A methionine lies at the heart of this site, on a strand of the target, a DUF6146 family protein from Flavobacteriaceae. The starting minibinder reaches it with both a strand and a helix. All structures here are computer models, and each binding effect is predicted from them, not measured.

Target sequence: MKKWHWYLYMIFFGMMGCVAQTKTGADKSATKIENGKVTLSNPDLEYEVIIMDNGFERWFNTNRMPKGHYSIDYLENKNRRWVQQWNAKALQPNSGIDYTIDYNNQTHYGYEVNYMLYHYLLYYQRMNNLKLD

Starting binder: QGIHFIPKGGISEADFPKLLKRIAIILKKTPDKKQAAEDMEFLFERMLEQSKNDPKMRKRIEKARKEFKEALAKRN

The binder's strand pairs with target Glu48, Ile50 and Met52, the methionine in question. Its first helix lies against target Asp98 and Tyr99, and its second covers Lys37, Ile50 and Met52. Mutations are always in the binder, and each mutant is built on and compared with the incumbent, the best design so far.

## Mutant 1

With His4 to Tyr and Arg22 to Tyr, predicted affinity is higher. Tyr4, on the strand, keeps the backbone hydrogen bond to target Ile50 and the packing on Met52. Tyr22, in the first helix, still touches target Tyr99 but gives up the salt bridge to Asp102 and a hydrogen bond to Thr100. These contacts leave the gain unexplained. Both mutations carry forward.

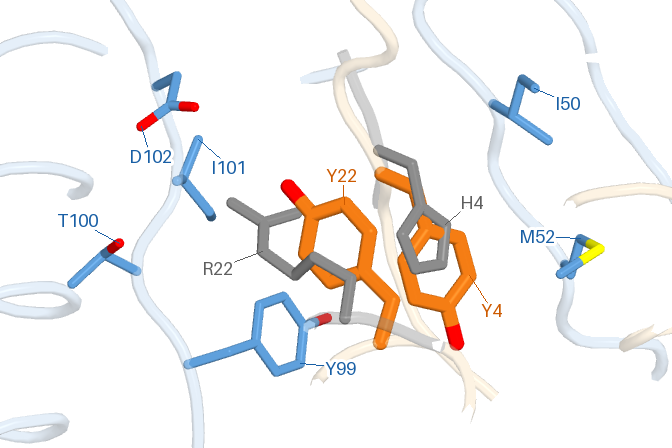
His4 to Tyr and Arg22 to Tyr near target Ile50, Met52, Tyr99 and Asp102, with old side chains gray, new ones orange and target residues blue. These views use one predicted model apiece and draw its polar contacts as dashes; the text follows the consensus of the predictions, so the two can differ.

## Mutant 2

Gln1 to Ser, Pro7 to Thr, Glu38 to Met and Gln50 to Asn have a strongly negative predicted effect. No reliable pose emerges. In the incumbent, Gln1 pairs with the backbone of target Met52 and Pro7 rests on Tyr47, while the other two only graze the target. The cause cannot be singled out.

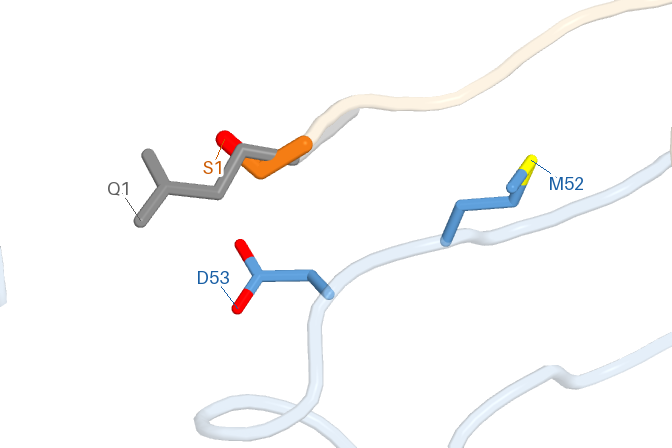
Gln1 to Ser beside target Met52 and Asp53.

## Mutant 3

The modelled interface deteriorates sharply with Phe5 to Ile, Ile25 to Leu, Lys29 to Arg and Phe42 to Trp. The binder's placement becomes uncertain. Phe5 normally fills a largely hydrophobic patch including target Tyr47, Val49, Ile101 and Tyr109, which isoleucine may underfill. Tryptophan at 42 could also crowd target Ile50 and Met52.

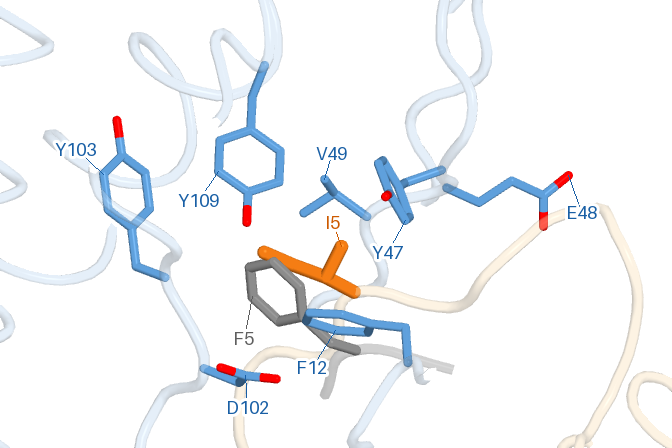
Phe5 to Ile among target Tyr47, Val49, Tyr103 and Tyr109.

## Mutant 4

Gln35 to Tyr with Glu38 to Arg gives much lower predicted affinity. No trustworthy pose is found, although both original second-helix residues only skim target Lys37. Replacing a negative charge with a positive one near that lysine may be unfavorable.

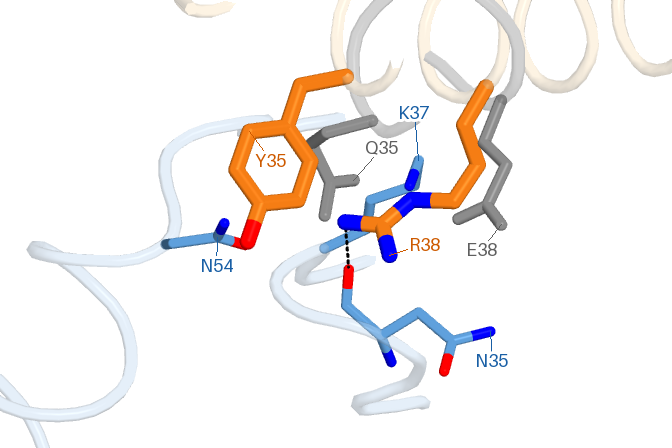
Gln35 to Tyr and Glu38 to Arg near target Lys37 and Asn54.

## Mutant 5

For Ile3 to Leu, Lys18 to Arg, Tyr22 to His and Asp39 to Glu, the predicted effect is negative. Leu3 stays in its hydrophobic pocket but loses target Val49, and the longer Glu39 loses the salt bridge to target Lys37. Both positions may depend on precise shape as well as chemistry.

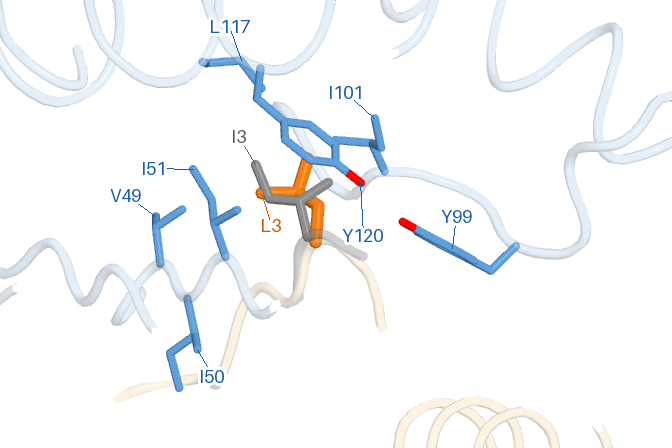
Ile3 to Leu among target Val49, Ile51, Ile101 and Tyr120.

## Mutant 6

The modelled interface improves with Tyr4 to Phe and Phe5 to Trp. Phe4 adds packing on target Tyr99, which binder Tyr22 releases. Trp5 trades target Tyr109 for Leu117, suggesting that its larger ring reaches further into the hydrophobic patch. Binder Lys28 also gains a salt bridge to target Asp98. The pair joins the incumbent.

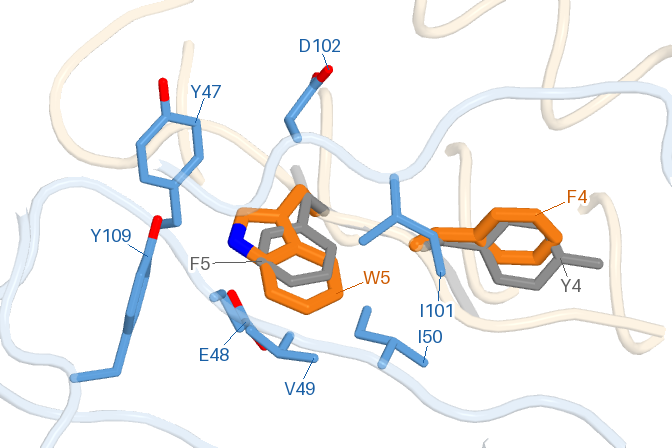
Phe5 to Trp and Tyr4 to Phe near target Tyr47, Val49, Ile50 and Ile101.

## Mutant 7

Ile3 to Pro, Pro7 to Tyr, Phe42 to Leu and Arg46 to Leu leave predicted affinity far lower. The model cannot settle on a pose. Proline lacks a backbone NH and suits strand pairing poorly, and Leu46 cannot replace arginine's salt bridge to target Glu48. Either could contribute.

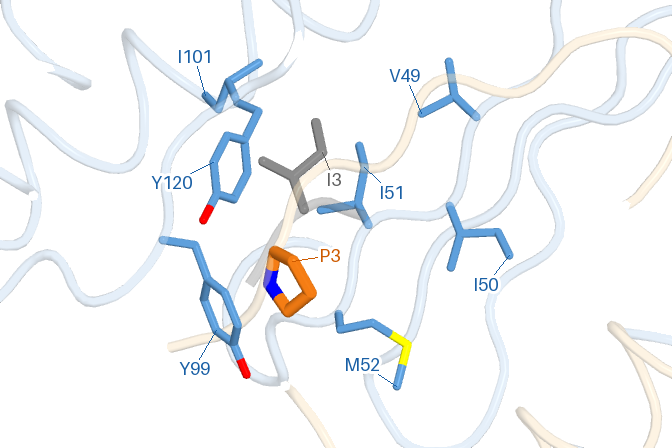
Ile3 to Pro near target Val49, Ile51, Tyr99 and Tyr120.

## Mutant 8

With Lys8 to Leu and Asp39 to Ala, the modelled interface deteriorates greatly. Leu8, just past the strand, still pairs with target Glu46 but cannot make lysine's hydrogen bonds to the backbone of Asn42 and Leu45. Ala39 loses the salt bridge to target Lys37 and scarcely reaches Met52. Removing two polar anchors probably explains the drop.

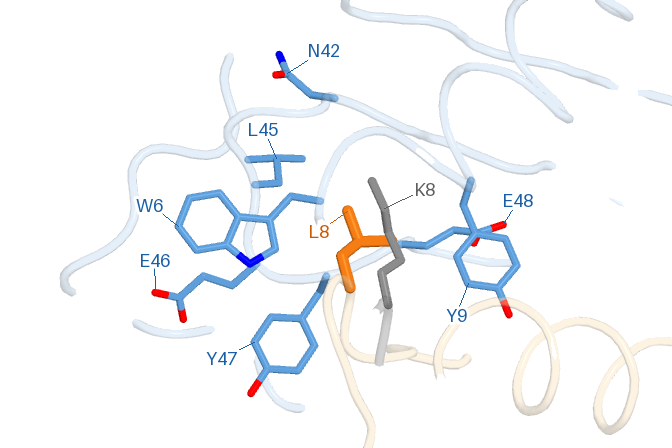
Lys8 to Leu beside target Asn42, Leu45 and Glu46.

## Mutant 9

Phe4 to Arg and Tyr22 to Ala produce a large negative predicted effect. The docking is no longer dependable. Since Tyr22 has little contact to lose, the likelier cause is a charged side chain replacing the ring against target Met52 and Tyr99.

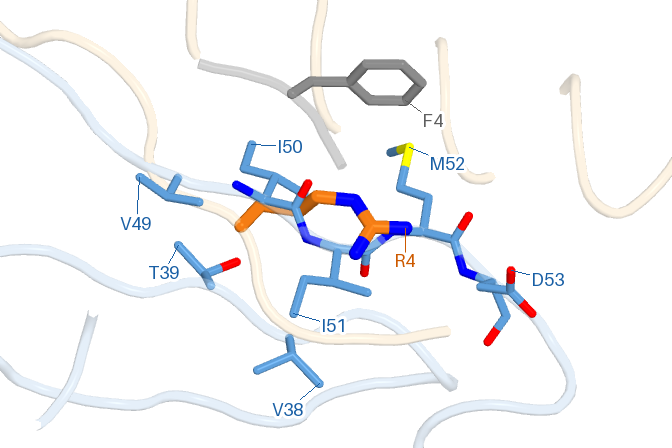
Phe4 to Arg, laid onto the earlier design's pose, near target Ile50 and Met52.

## Mutant 10

Predicted affinity is higher after Glu13 to Asp and Phe68 to Ala. Neither position, one in a loop and one in the third helix, has steady target contact before or after. Binder Ile3 newly touches target Leu117, but the contacts offer no direct explanation. Both mutations are kept.

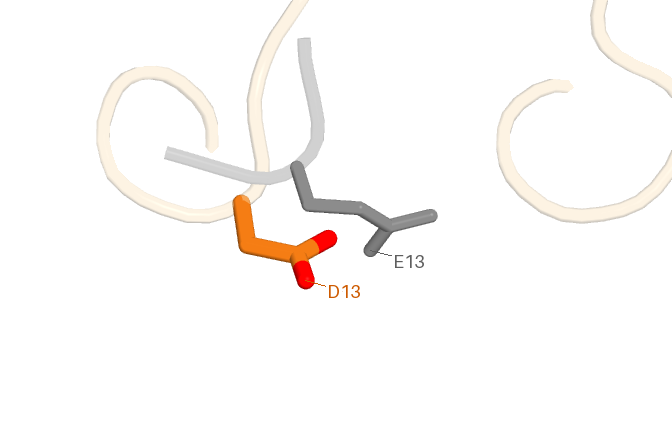
Glu13 to Asp, with no target residue close enough to draw.

## Mutant 11

Lys21 to Leu with Phe42 to Tyr has an essentially neutral predicted effect. Leu21 packs on target Tyr99, and Tyr42 keeps its packing while adding a hydrogen bond to target Thr39. Binder Ile3 loses target Leu117. The added contacts bring no net gain, and the incumbent stays.

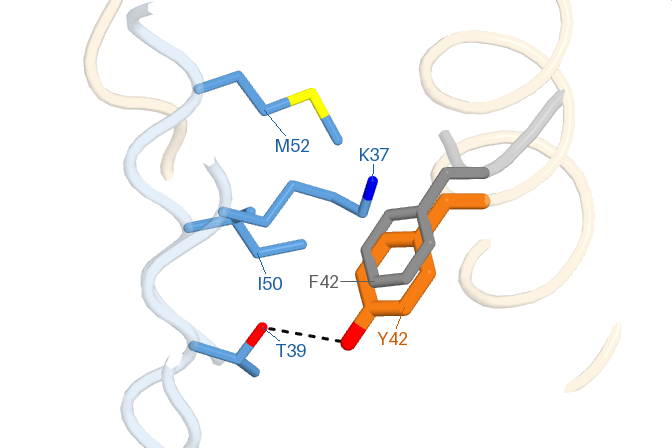
Phe42 to Tyr beside target Lys37, Thr39, Ile50 and Met52.

## Mutant 12

Under Gln1 to Tyr and Tyr22 to Asn, predicted affinity is far lower. Tyr1 pairs with the backbone of target Met52 but loses glutamine's contacts with Asp53 and Asn54, while Asn22 has no steady contact. Binder residues 3, 4 and 8 each lose a contact too, suggesting a less well seated strand.

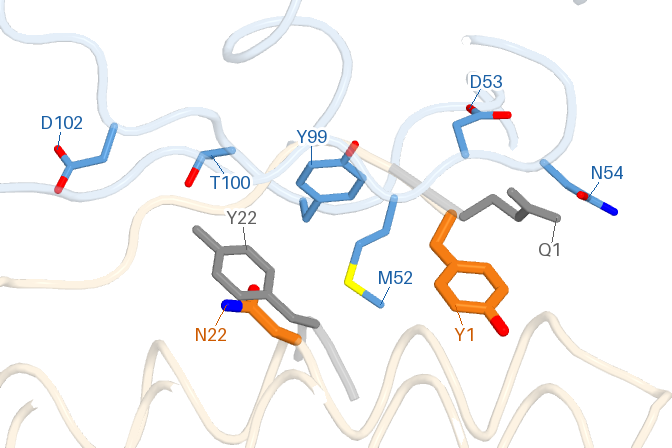
Gln1 to Tyr and Tyr22 to Asn near target Met52, Asp53, Asn54 and Tyr99.

## Mutant 13

The predicted effect of Phe4 to Leu and Ile6 to Leu is negative. Both keep their backbone hydrogen bonds, and Leu6 still touches target Ile50, but Leu4 loses the packing on target Met52 and Tyr99. A ring seems to cover this surface better.

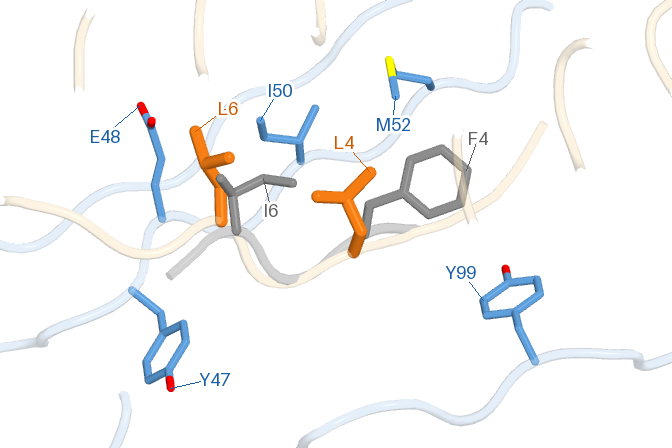
Phe4 to Leu and Ile6 to Leu near target Glu48, Ile50, Met52 and Tyr99.

## Mutant 14

Gln1 to Asn, Phe4 to Tyr, Ile25 to Leu and Glu38 to Lys make the modelled interface deteriorate severely. Asn1 loses target Asp53 and Asn54, and Tyr4 loses Tyr99, which Leu25 still touches. Lys38 has no steady contact but again reverses a charge near target Lys37. Tyrosine at 4 featured in mutant 1, so positions 1 and 38 are likelier suspects.

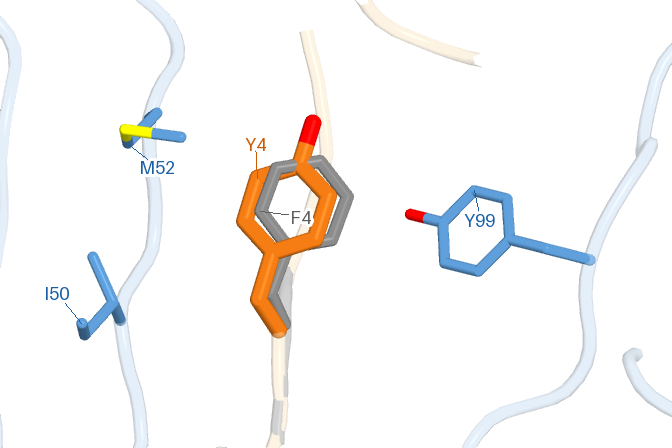
Phe4 to Tyr beside target Ile50, Met52 and Tyr99.

## Mutant 15

Predicted affinity is much lower with Ile3 to Tyr and Lys8 to Tyr. Tyr3 loses target Ile101, perhaps because the ring fits the pocket poorly. Tyr8 packs on target Pro43 but, like leucine earlier, forfeits the hydrogen bonds to Asn42 and Leu45.

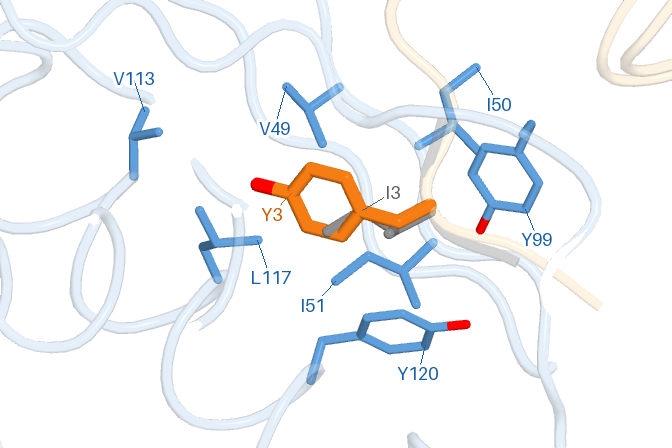
Ile3 to Tyr among target Val49, Ile51, Leu117 and Tyr120.

## Mutant 16

Pro7 to Glu and Lys21 to Arg have a negative predicted effect. Glu7 keeps the contact with target Tyr47, and Arg21 packs on target Tyr99. Elsewhere, binder Ile3 loses target Leu117 and binder Asp15 approaches target Asp102, where repulsion may contribute.

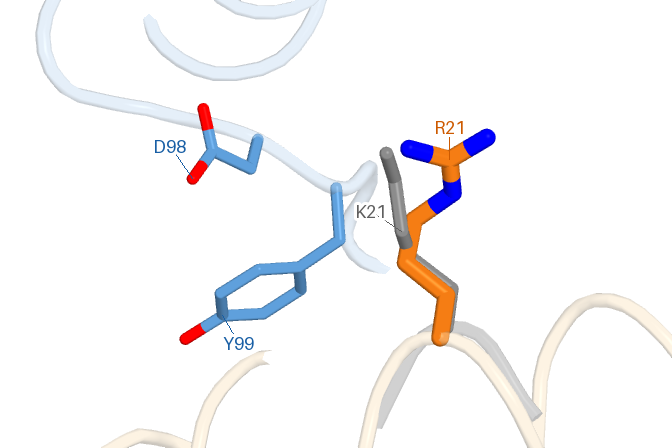
Lys21 to Arg beside target Asp98 and Tyr99.

## Mutant 17

With Phe4 to Tyr, Tyr22 to Arg, Arg46 to Lys and Glu62 to Leu, the modelled interface improves. Tyr4 packs on target Ile50 and Met52, leaving Tyr99 to Arg22. Lys46 preserves the salt bridge to target Glu48 and adds packing on Ile50, while Leu62 has no steady contact. Fuller cover of Ile50 may help, though no mutation is isolated. All four carry forward.

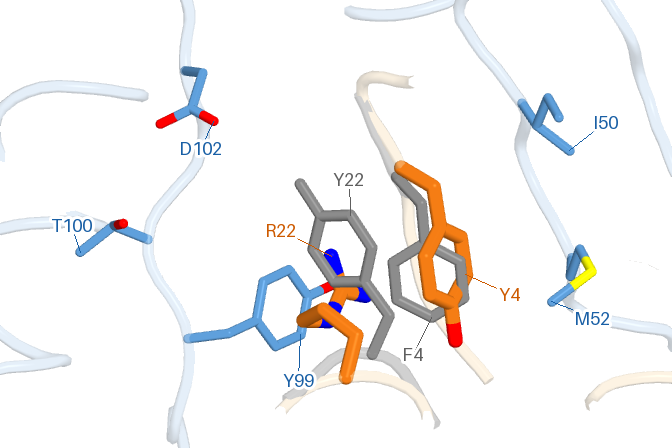
Phe4 to Tyr and Tyr22 to Arg near target Ile50, Met52 and Tyr99.

## Mutant 18

Ile6 to Ala and Lys29 to Arg give far lower predicted affinity. Ala6 retains its contacts with target Glu48 and Ile50, and Arg29 still bridges to target Asp98, though binder Phe42 loses target Met52. Such small changes hardly explain the drop; alanine may support the strand less well than β-branched isoleucine.

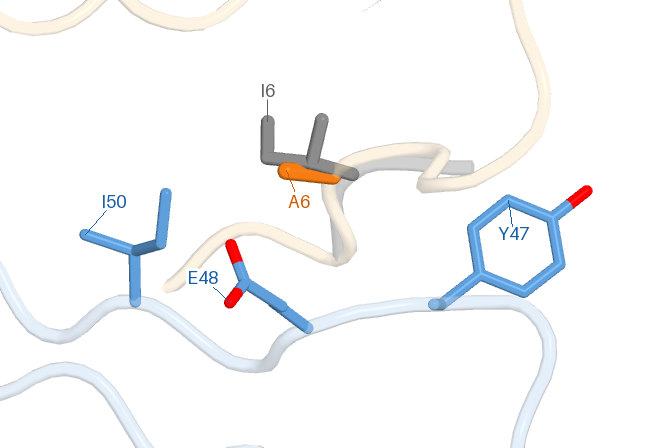
Ile6 to Ala beside target Tyr47, Glu48 and Ile50.

## What the predictions favor

The best design is mutant 17, with a confidently modelled interface and much higher predicted affinity than the start. It differs by His4 to Tyr, Phe5 to Trp, Glu13 to Asp, Arg46 to Lys, Glu62 to Leu and Phe68 to Ala.

Final binder: QGIYWIPKGGISDADFPKLLKRIAIILKKTPDKKQAAEDMEFLFEKMLEQSKNDPKMRKRILKARKEAKEALAKRN

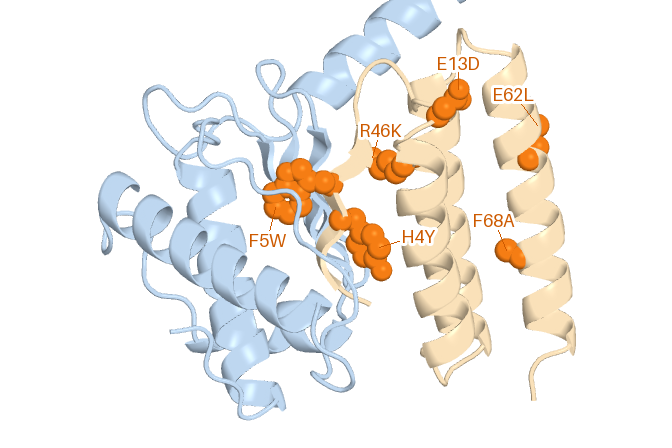
The final complex, target pale blue and binder pale orange, with side chains that differ from the start as orange spheres.

The predictions favor a binder strand paired along target residues 46 to 52. It carries isoleucine at 3 for the pocket of target Val49, Ile51, Ile101 and Tyr120, an aromatic ring at 4 over Met52, tryptophan at 5 between Tyr47 and Leu117, and isoleucine at 6 against Ile50. Binder Phe42 adds hydrophobic cover over the same target strand.

Polar anchors surround this core: binder Gln1 at target Asn54, Lys8 at the backbone of Asn42 and Leu45, Lys29 at Asp98, Asp39 at Lys37, and a positive residue at 46 for Glu48.

The models disfavor reshaping position 3, losing the ring at 4, replacing Gln1, Lys8 or Asp39, and putting positive charge at 38. Because every mutant combines mutations, each of these preferences remains an inference.